# Replacements in an antibody Fv against a TerB family protein

The starting design is an antibody Fv that sits against a largely helical surface of a TerB family tellurite resistance protein from Pseudomonadota. All structures and binding effects here are computed predictions, not experimental findings.

Starting design: VH: EVQLQQSGTVLARPGASVKMSCEASGYTFTDYYMHWLKKRPGQGLEWIGTINPGNGRTSYNQRFKGKAKLTAVTSTSTAYMELSSLTNEDSAVYYCTRSPLEFGRRHILDYWGQGTTLTVSS VL: DIQMTQTTSSLSASLGDRVTISCRASQDLVLGLTWYQQKPDGTVKLLIYYNDKLQSGVPSRFSGSGSGTDYSLTISNLEQEDVANYFCQQRSGRTLTFGGGTKLEIK

Target: MIDVIRRFFDKYIEPELEHPGAAHREHAYRLATGALLFEVSRADHHIGDQELTIIAGLLKTRFDLSVEDTQHLVDLAHSESEEAVSLFEFTRLVDARLSAGEKIHVVELLWEVAFTDGRLDRYEEYTIRKLADLLHVAHRDFIAAKLRVEQRLGSPIENP

Predicted starting complex, target first:
């Protein structure tokens, strides 16, 4: 019953992580981040179709996901496995596969979603902390990631 | 060759129930979702519900909860839809159609039955 | 629910023409759009999924395009076998919603 989560990871995450190109690895981090957000949302309460579509739309826009990638995330969110077990198994796979620095980057991606759209109110700091804890990201790194993203997105003037 | 063979035209009275069938062949029945759709003249298709034949789990359009009941029998590779408490509004053509269980393709209706016409009259 | 509108219910064209069939959503489609062909004998065939991906076995003269709320199916080099009803479909979670269809005829 855990193999739905394992098969998703093996089919859509792992191949991108194995790819030598940085763009492929970034795509893997973004997919993993989207999957984590959906799994924690499922574990905390039942996600309705409207809420799922809103979250999917934000992820698609923020992470520049294809329609196909977005469909994969939605189908994972509708999986028939136990929600709490699914979240725990997926975070275990991410924790085991990614380096400490890569997991911090995932936390940064979570903060990017939270800071750019308040529509995820119930998935803000509490949700990101829960995921960071499950990935064994230390509190100092969680806070540092938050500050880096705030500084980056809060700056109205940028140099090329 | 993939085929979905639906049962024949049904004439029913208001208040009755009807059970129609969709027999699958040419593929592994439990590897695909089965969907049921309603088509009335002058209207687009309406989604009624979906069944996973492998585990019997169903999802329904809220508008059809209590109206439609989906079941499947794996030994005969046949999906069923029962409509209860029939009214004139239930007169329509009903289609079964499949989609893959594969991620990203669960909404892709790649093969369709020929349709079953239901007429509800006093 | 997201509503799908195909404002043109009927369309006439000549053999060899290029035709475009439109489908409009009541709000942005996050999960993309699917196109189907229903032949006069009632058989239904999948044409396009994920907005613009051609299903295996479908002639390359069919193509899909669009984003947001506005989507199109284009048939280039129209053939007699293309006489059919064309309708779009979207999903919102598990819910499927369909356009009303556009009947294509050859004049």
């Amino acid at each position: 019953m855990i193999d739905v989560i394992r098969r998703f990871f093996d089919k859509y995450i792992e191949p991108e992580l194995e790819h030598p190109g940085a763009a492929h690895r970034e795509h893997a981090y973004r997919l993993a981040t989207g999957a984590l957000l959906f799994e924690v949302s499922r574990a905390d309460h039942h996600i309705g179709d409207q809420e799922l579509t809103i979250i999917a739309g934000l992820l698609k826009t923020r992470f520049d996901l294809s329609v196909e990638d977005t469909q994969h995330l939605v189908d994972l969110a509708h999986s028939e496995s136990e929600e709490a077990v699914s979240l725990f198994e997926f975070t275990r796979l991410v924790d085991a596969r990614l380096s400490a620095g890569e997991k911090i980057h995932v936390v940064e991606l979570l903060w990017e979603v939270a800071f750019t759209d308040g529509r995820l109110d119930r998935y803000e700091e509490y949700t990101i902390r829960k995921l960071a804890d499950l990935l064994h990201v230390a509190h100092r790194d969680f806070i540092a990631a938050k500050l880096r993203v705030e500084q980056r997105l809060g700056s109205p003037i940028e140099n090329p | 060759e993939v085929q979905l063979q639906q049962s024949g035209t049904v004439l029913a009275r208001p208040g009755a129930s009807v059970k129609m069938s969709c027999e699958a062949s040419g593929y592994t029945f439990t590897d695909y979702y089965m969907h049921w759709l309603k088509k009335r003249p002058g209207q687009g298709l309406e989604w009624i519900g979906t069944i996973n034949p492998g585990n019997g789990r169903t999802s329904y359009n809220q508008r059809f909860k209590g109206k439609a009941k989906l079941t499947a029998v794996t030994s005969t590779s046949t999906a069923y839809m029962e409509l209860s408490s029939l009214t004139n509004e239930d007169s329509a053509v009903y289609y079964c159609t499949r989609s893959p269980l594969e991620f990203g393709r669960r909404h892709i209706l790649d093969y369709w039955g020929q349709g079953t016409t239901l007429t509800v009259s006093s | 629910d997201i509503q799908m509108t195909q404002t043109t219910s009927s369309l006439s064209a000549s053999l060899g023409d290029r035709v475009t069939i439109s489908c409009r959503a009541s709000q942005d489609l996050v999960l993309g759009l699917t196109w189907y062909q229903q032949k006069p004998d009632g058989t239904v065939k999948l044409l396009i999924y994920y907005n613009d991906k051609l299903q295996s076995g479908v002639p390359s003269r069919f193509s899909g395009s669009g984003s947001g709320t506005d989507y199109s199916l284009t048939i280039s080099n129209l053939e007699q076998e293309d006489v059919a009803n064309y309708f779009c479909q979207q999903r919102s979670g598990r819910t499927l919603t369909f356009g009303g269809g556009t009947k294509l005829e050859i004049k």

Numbering is sequential along each chain. Antibody residues are marked heavy or light, and all others are the target's.

CDR-H3 rests heavy Phe103 on a patch that includes target Val4, Phe8 and Leu76. Both chains converge on Gln71 and Asp75, while CDR-L3 reaches Asp49 and His78, and CDR-H2 meets Glu80. This design is the first baseline, the running best against which a mutant is compared.

## Light Thr95→Ser

Q: What does removing a methyl group in CDR-L3 do?

A: Predicted affinity holds about level, and the baseline stays. Serine keeps threonine's hydrogen bond to target Asp49, suggesting that the methyl adds little. Elsewhere, heavy Asn55 loses its hydrogen bond to Glu80.

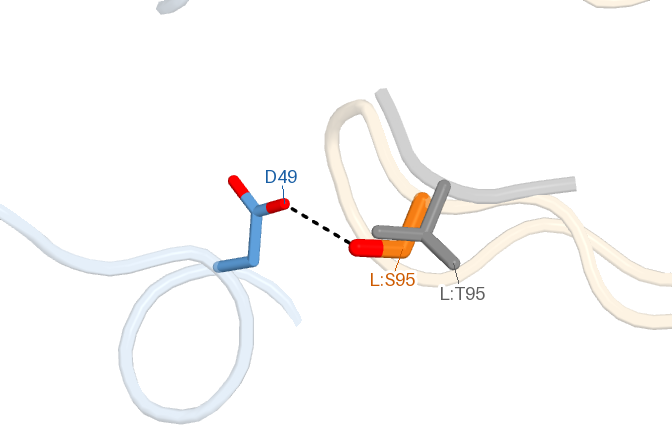
Light Thr95→Ser beside Asp49, with the old side chain gray, the new one orange and target residues blue. Dashes in these pictures mark polar contacts in a single prediction; the text follows the consensus of the predictions, so the two can differ.

## Light Leu31→Phe

Q: How does an aromatic ring fare at this CDR-L1 position?

A: It is predicted to destabilize the complex severely and is dropped. Leucine lies against target Thr70, Gln71 and Val74, with its backbone hydrogen-bonded to Gln71. The mutant cannot be placed reliably, so there are no new contacts to explain the loss.

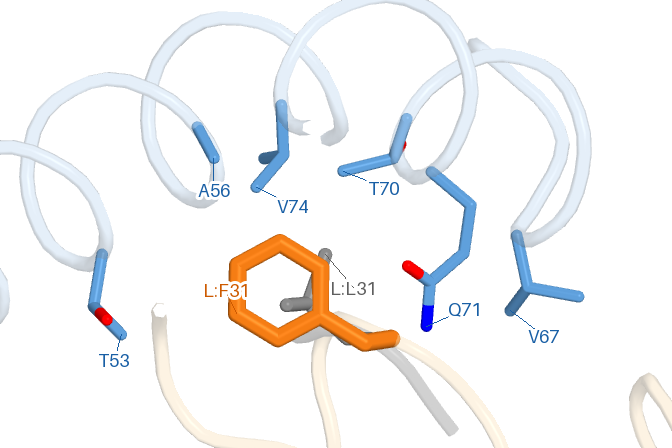
Light Leu31→Phe among target Thr53, Ala56, Thr70, Gln71 and Val74.

## Heavy Gly104→Arg / light Arg91→His

Q: What happens when CDR-H3 gains an arginine and CDR-L3 trades one for histidine?

A: Predicted affinity falls sharply, and the baseline stands. Both original residues hold target Asp75, the glycine by a backbone hydrogen bond and the arginine by a salt bridge. That arginine also hydrogen-bonds to Gln71. No dependable arrangement emerges for the mutant; crowding at the glycine site, loss of the charge pair, or both could be responsible.

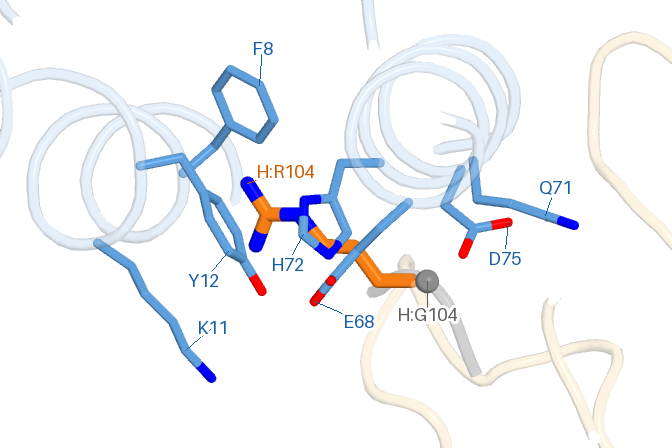
Heavy Gly104→Arg, overlaid on the earlier design's pose, near target Gln71, His72 and Asp75.

## Heavy Phe103→Leu / light Asn51→Asp

Q: What follows from a smaller hydrophobic residue in CDR-H3 and an acid in CDR-L2?

A: The pair is predicted to improve binding and becomes the baseline. Leucine keeps the ring's packing with target Val4, Phe8, Asp75 and Leu76, gives up Tyr12, and meets His72 through a backbone hydrogen bond instead of packing. Light residue 51 only grazes Val67, before and after.

Elsewhere, light Val30 gains a backbone hydrogen bond to Lys60, and Asp49 exchanges its hydrogen bond with light Thr95 for a salt bridge with light Arg94. The loops may settle more comfortably, but neither replacement can be credited alone.

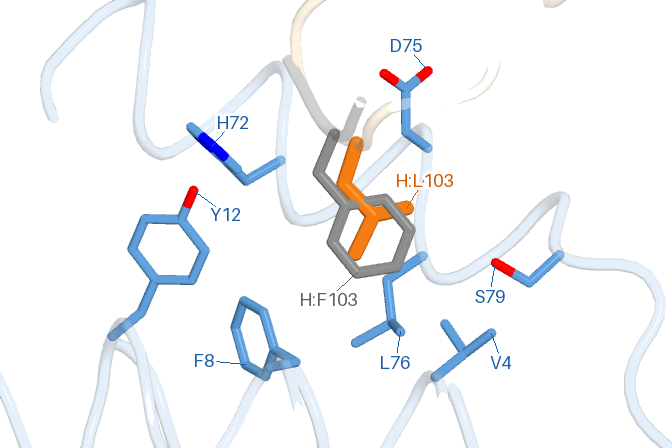
Heavy Phe103→Leu with target Val4, Phe8, Tyr12, His72, Asp75 and Leu76.

## Heavy Arg106→Asn

Q: What is the effect of a shorter, neutral side chain here in CDR-H3?

A: Predicted affinity rises, making this mutant the baseline. Arginine hydrogen-bonds to the backbone of target Asp75, whereas asparagine bonds to Asp75 through its own backbone; both pack against it. Backbone NH groups are good partners for an aspartate, and asparagine may help the loop present them. The bond from light Val30 to Lys60 disappears.

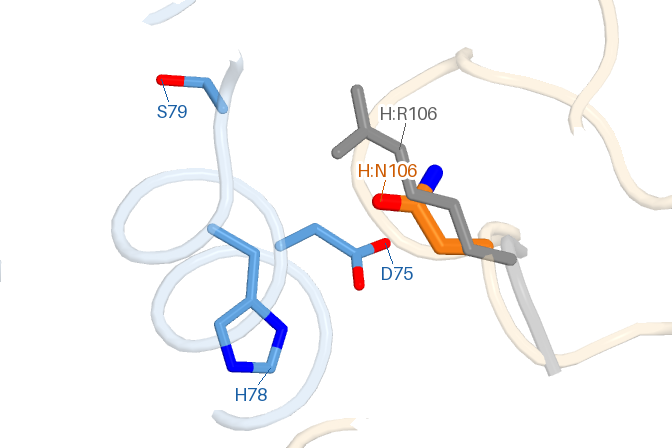
Heavy Arg106→Asn beside target Asp75, His78 and Ser79.

## Light Leu31→Phe / light Ser92→Asn

Q: How does the CDR-L1 ring fare alongside an amide in CDR-L3?

A: Predicted binding is essentially unchanged, so neither is kept. Phenylalanine retains Thr70, Val74 and the backbone bond to Gln71, while trading packing against Gln71 for Thr53 and Ala56. Asparagine hydrogen-bonds to Thr53, which serine hardly reaches, and light Arg91 loses a hydrogen bond to His78. The ring can therefore be accommodated, perhaps because of its partner or the altered baseline.

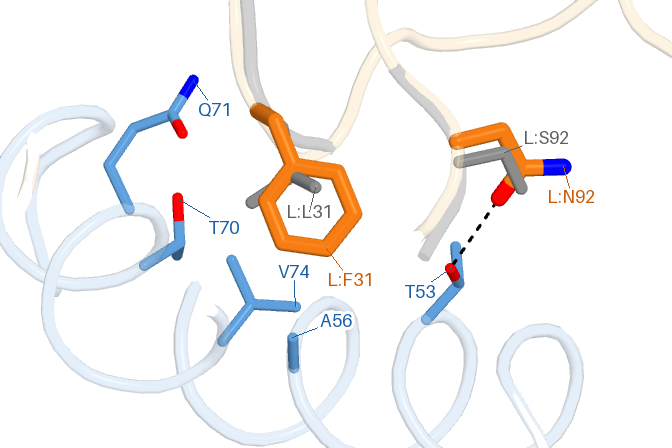
Light Leu31→Phe / light Ser92→Asn with target Thr53, Ala56, Thr70, Gln71 and Val74.

## Light Val30→Ala / light Ser92→Asp

Q: What comes of trimming a CDR-L1 side chain and adding an acid to CDR-L3?

A: The complex is predicted to be about as stable as before, and the baseline remains. Alanine keeps valine's contact with target Ala56, loses Gly57 and adds a backbone hydrogen bond to Thr70. The aspartate and the backbone of light Gly93 form new hydrogen bonds to Thr53. These may merely offset lost packing and the cost of drawing polar groups out of water.

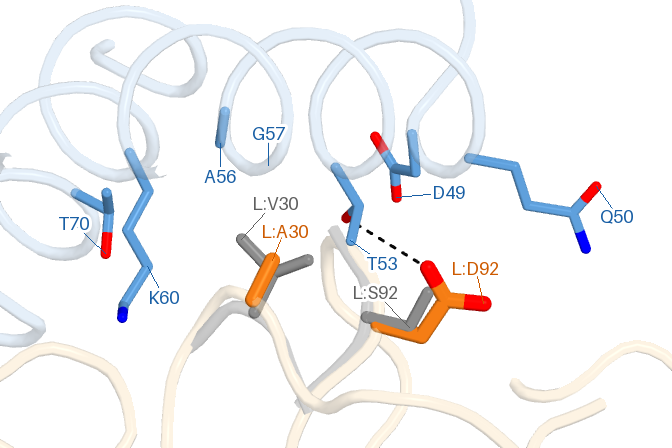
Light Val30→Ala / light Ser92→Asp near target Thr53, Ala56, Gly57 and Thr70.

## Heavy Leu103→Ile

Q: What does moving the branch point of this CDR-H3 side chain do?

A: Predicted affinity scarcely moves, and leucine stays. Isoleucine packs against target Val4, His72 and Asp75 but gives up Phe8, Leu76 and the backbone bond to His72. Light Val30 may compensate, gaining packing with Thr53 and a backbone hydrogen bond to Thr70.

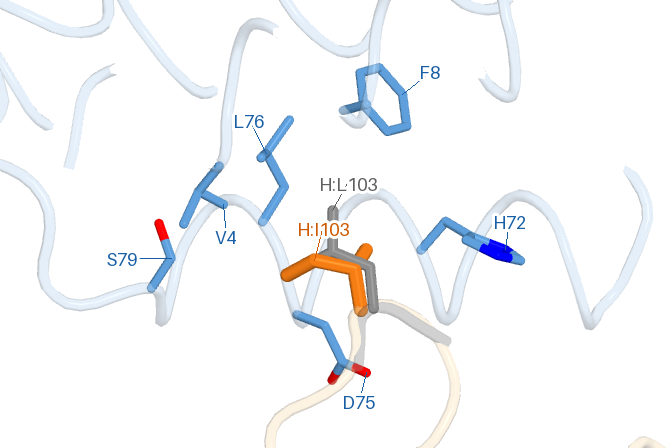
Heavy Leu103→Ile among target Val4, Phe8, His72, Asp75 and Leu76.

## Heavy Gly104→Gln / light Leu31→Gly

Q: What if CDR-H3 gains a side chain while CDR-L1 sheds one?

A: This mutant is predicted to impair binding greatly and is set aside. Its position on the target is uncertain. Glycine cannot supply leucine's packing against Thr70, Gln71 and Val74, and glutamine may hinder the close backbone approach to Asp75, but the two effects cannot be separated.

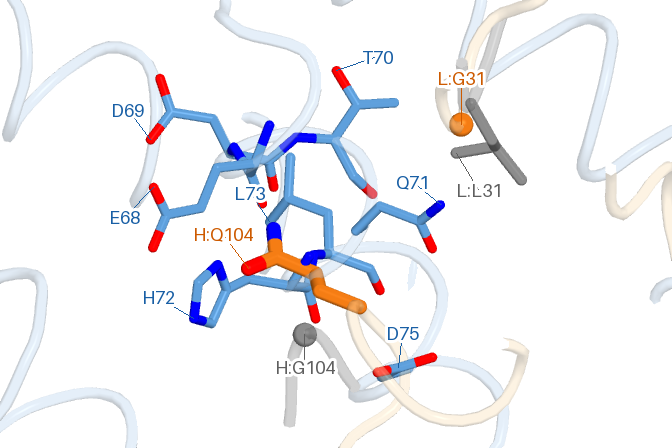
Heavy Gly104→Gln / light Leu31→Gly, overlaid on the earlier design's pose, near target Thr70, Gln71, His72 and Asp75.

## Heavy His107→Gln / light Arg91→Leu

Q: How does the complex respond to an amide in CDR-H3 and a hydrophobic residue in CDR-L3?

A: Predicted affinity falls steeply, leaving the baseline in place. The histidine packs against target Gln71 and hydrogen-bonds to it, while the arginine bonds to Gln71 and His78 and pairs with the charge of Asp75. Leucine's side chain can make none of those polar links. That is a plausible cause, though the mutant has no trustworthy placement and glutamine may contribute.

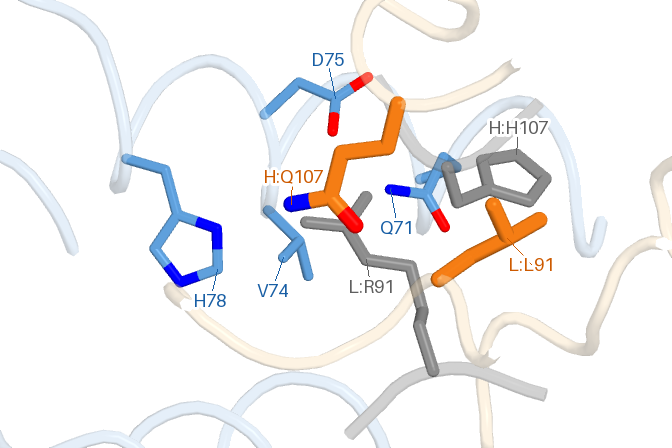
Heavy His107→Gln / light Arg91→Leu with target Gln71, Val74, Asp75 and His78.

## Heavy Gly104→Arg / light Leu31→Met

Q: What results from arginine in CDR-H3 with a flexible methionine in CDR-L1?

A: The pair is predicted to destabilize the complex markedly and is discarded. No well-defined complex shows what becomes of glycine's bond to Asp75 or leucine's packing around Gln71. Methionine resembles leucine, so the bulky arginine is a natural suspect, but this mutant does not isolate it.

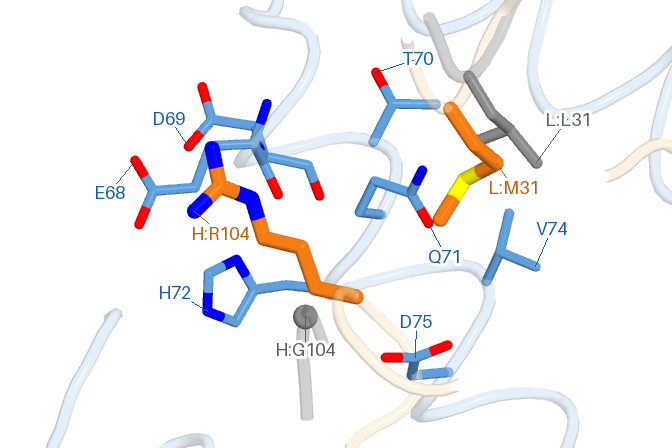
Heavy Gly104→Arg / light Leu31→Met, overlaid on the earlier design's pose, near target Thr70, Gln71, Val74 and Asp75.

## Heavy Glu102→Tyr / heavy Leu103→Gln

Q: What happens when neighboring CDR-H3 residues become a phenol and an amide?

A: Predicted affinity falls, and neither is carried forward. Tyrosine forfeits glutamate's salt bridge with target Lys11 and only brushes Asp75. Glutamine keeps the His72, Asp75 and Leu76 contacts and hydrogen-bonds to the backbone of Val4, but no longer packs against Val4 or Phe8. Light Val30 regains its bond to Lys60. The lost charge pair and hydrophobic contact probably outweigh the new bonds.

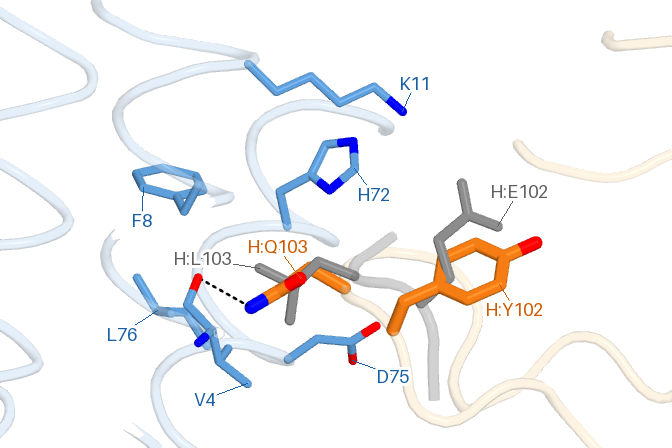
Heavy Glu102→Tyr / heavy Leu103→Gln with target Val4, Phe8, Lys11 and Asp75.

## Heavy Gly104→His

Q: What does histidine do here in CDR-H3 as the sole replacement?

A: It is predicted to impair binding severely, so glycine stays. The baseline's backbone hydrogen-bonds to target Asp75 here, whereas the mutant finds no convincing fit. This position alone can thus cause a large loss, probably because space is tight or the loop needs backbone angles that suit glycine.

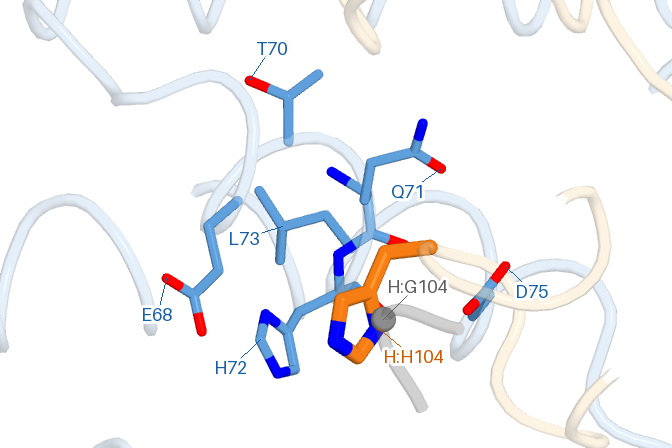
Heavy Gly104→His, overlaid on the earlier design's pose, near target Glu68, Gln71, His72 and Asp75.

## Light Leu31→Phe / light Thr95→Ile

Q: How does the CDR-L1 ring combine with a hydrophobic residue in CDR-L3?

A: Predicted binding is much the same, and the baseline is retained. Phenylalanine again spans target Thr53, Ala56, Thr70 and Val74, and isoleucine rests against Asp49, which threonine only skims. Light Leu29 and light Val30 gain backbone hydrogen bonds to Lys60, and the valine also meets Thr53. In apparent balance, heavy Leu103 loses its bond to His72, and light Arg91 and light Arg94 lose theirs to His78.

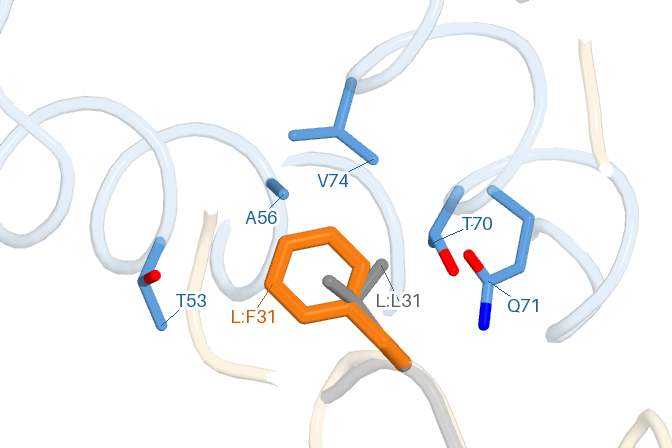
Light Leu31→Phe beside target Thr53, Ala56, Thr70, Gln71 and Val74.

## Heavy Gly104→Ala / light Arg94→Lys

Q: What do an added methyl in CDR-H3 and a different basic residue in CDR-L3 bring?

A: Together they are predicted to destabilize the complex and are not adopted. Alanine preserves the backbone bond to target Asp75 and adds packing with Gln71 and His72. Lysine keeps the backbone bond to Asp49 and packing with His78, but loses arginine's hydrogen bond to the His78 backbone. The bonds from heavy Leu103 to His72 and light Arg91 to His78 also vanish, suggesting a shift that either replacement could cause.

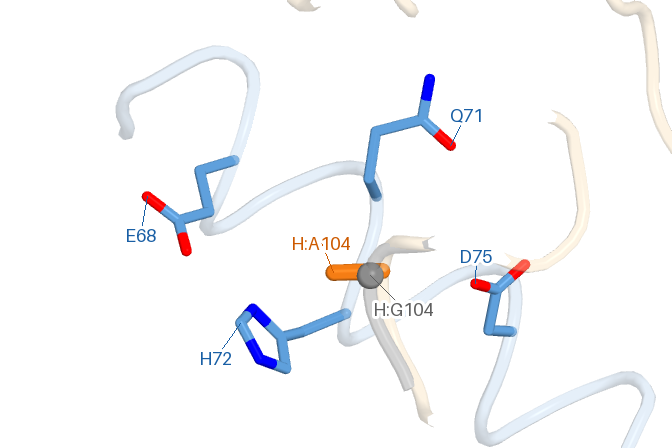
Heavy Gly104→Ala with target Glu68, Gln71, His72 and Asp75.

## The final design and what the predictions favor

The best design carries heavy Phe103→Leu / heavy Arg106→Asn / light Asn51→Asp and is predicted to bind far better than the start.

Final design: VH: EVQLQQSGTVLARPGASVKMSCEASGYTFTDYYMHWLKKRPGQGLEWIGTINPGNGRTSYNQRFKGKAKLTAVTSTSTAYMELSSLTNEDSAVYYCTRSPLELGRNHILDYWGQGTTLTVSS VL: DIQMTQTTSSLSASLGDRVTISCRASQDLVLGLTWYQQKPDGTVKLLIYYDDKLQSGVPSRFSGSGSGTDYSLTISNLEQEDVANYFCQQRSGRTLTFGGGTKLEIK

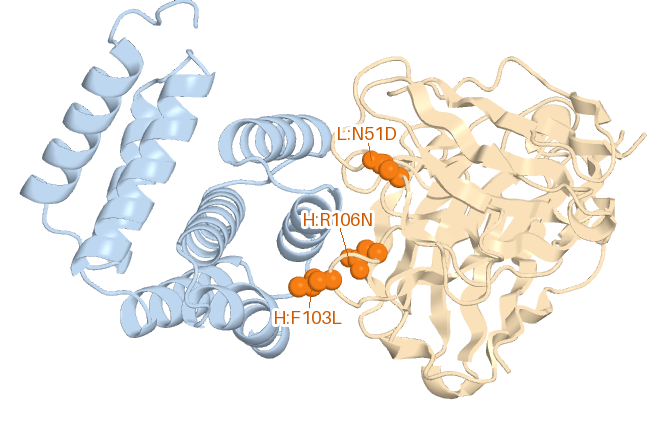
The whole final complex, with the target pale blue, the antibody pale orange and side chains that differ from the start as orange spheres.

The predictions favor an interface centered on target Gln71 and Asp75. The backbones of heavy Gly104, heavy Arg105 and heavy Asn106 hydrogen-bond to Asp75, with asparagine preferred over arginine at heavy 106. Light Arg91 supplies the opposing charge and joins heavy His107, light Leu31 and light Tyr50 around Gln71.

Beside this polar center, they favor an aliphatic residue, leucine or isoleucine, at heavy 103 and a sizeable hydrophobic one at light 31, where phenylalanine is tolerated only in some settings. An acid at heavy 102 facing Lys11 and arginine at light 94 facing His78 appear worth keeping, although, as with light 91 and heavy 107, the evidence comes from paired replacements. Light 30, 92 and 95 accept the replacements tried without clear gain.

Above all, the predictions favor keeping glycine at heavy 104. They argue against bulk there, against stripping the side chain from light 31, and against giving up salt bridges or hydrophobic packing around the center of the interface.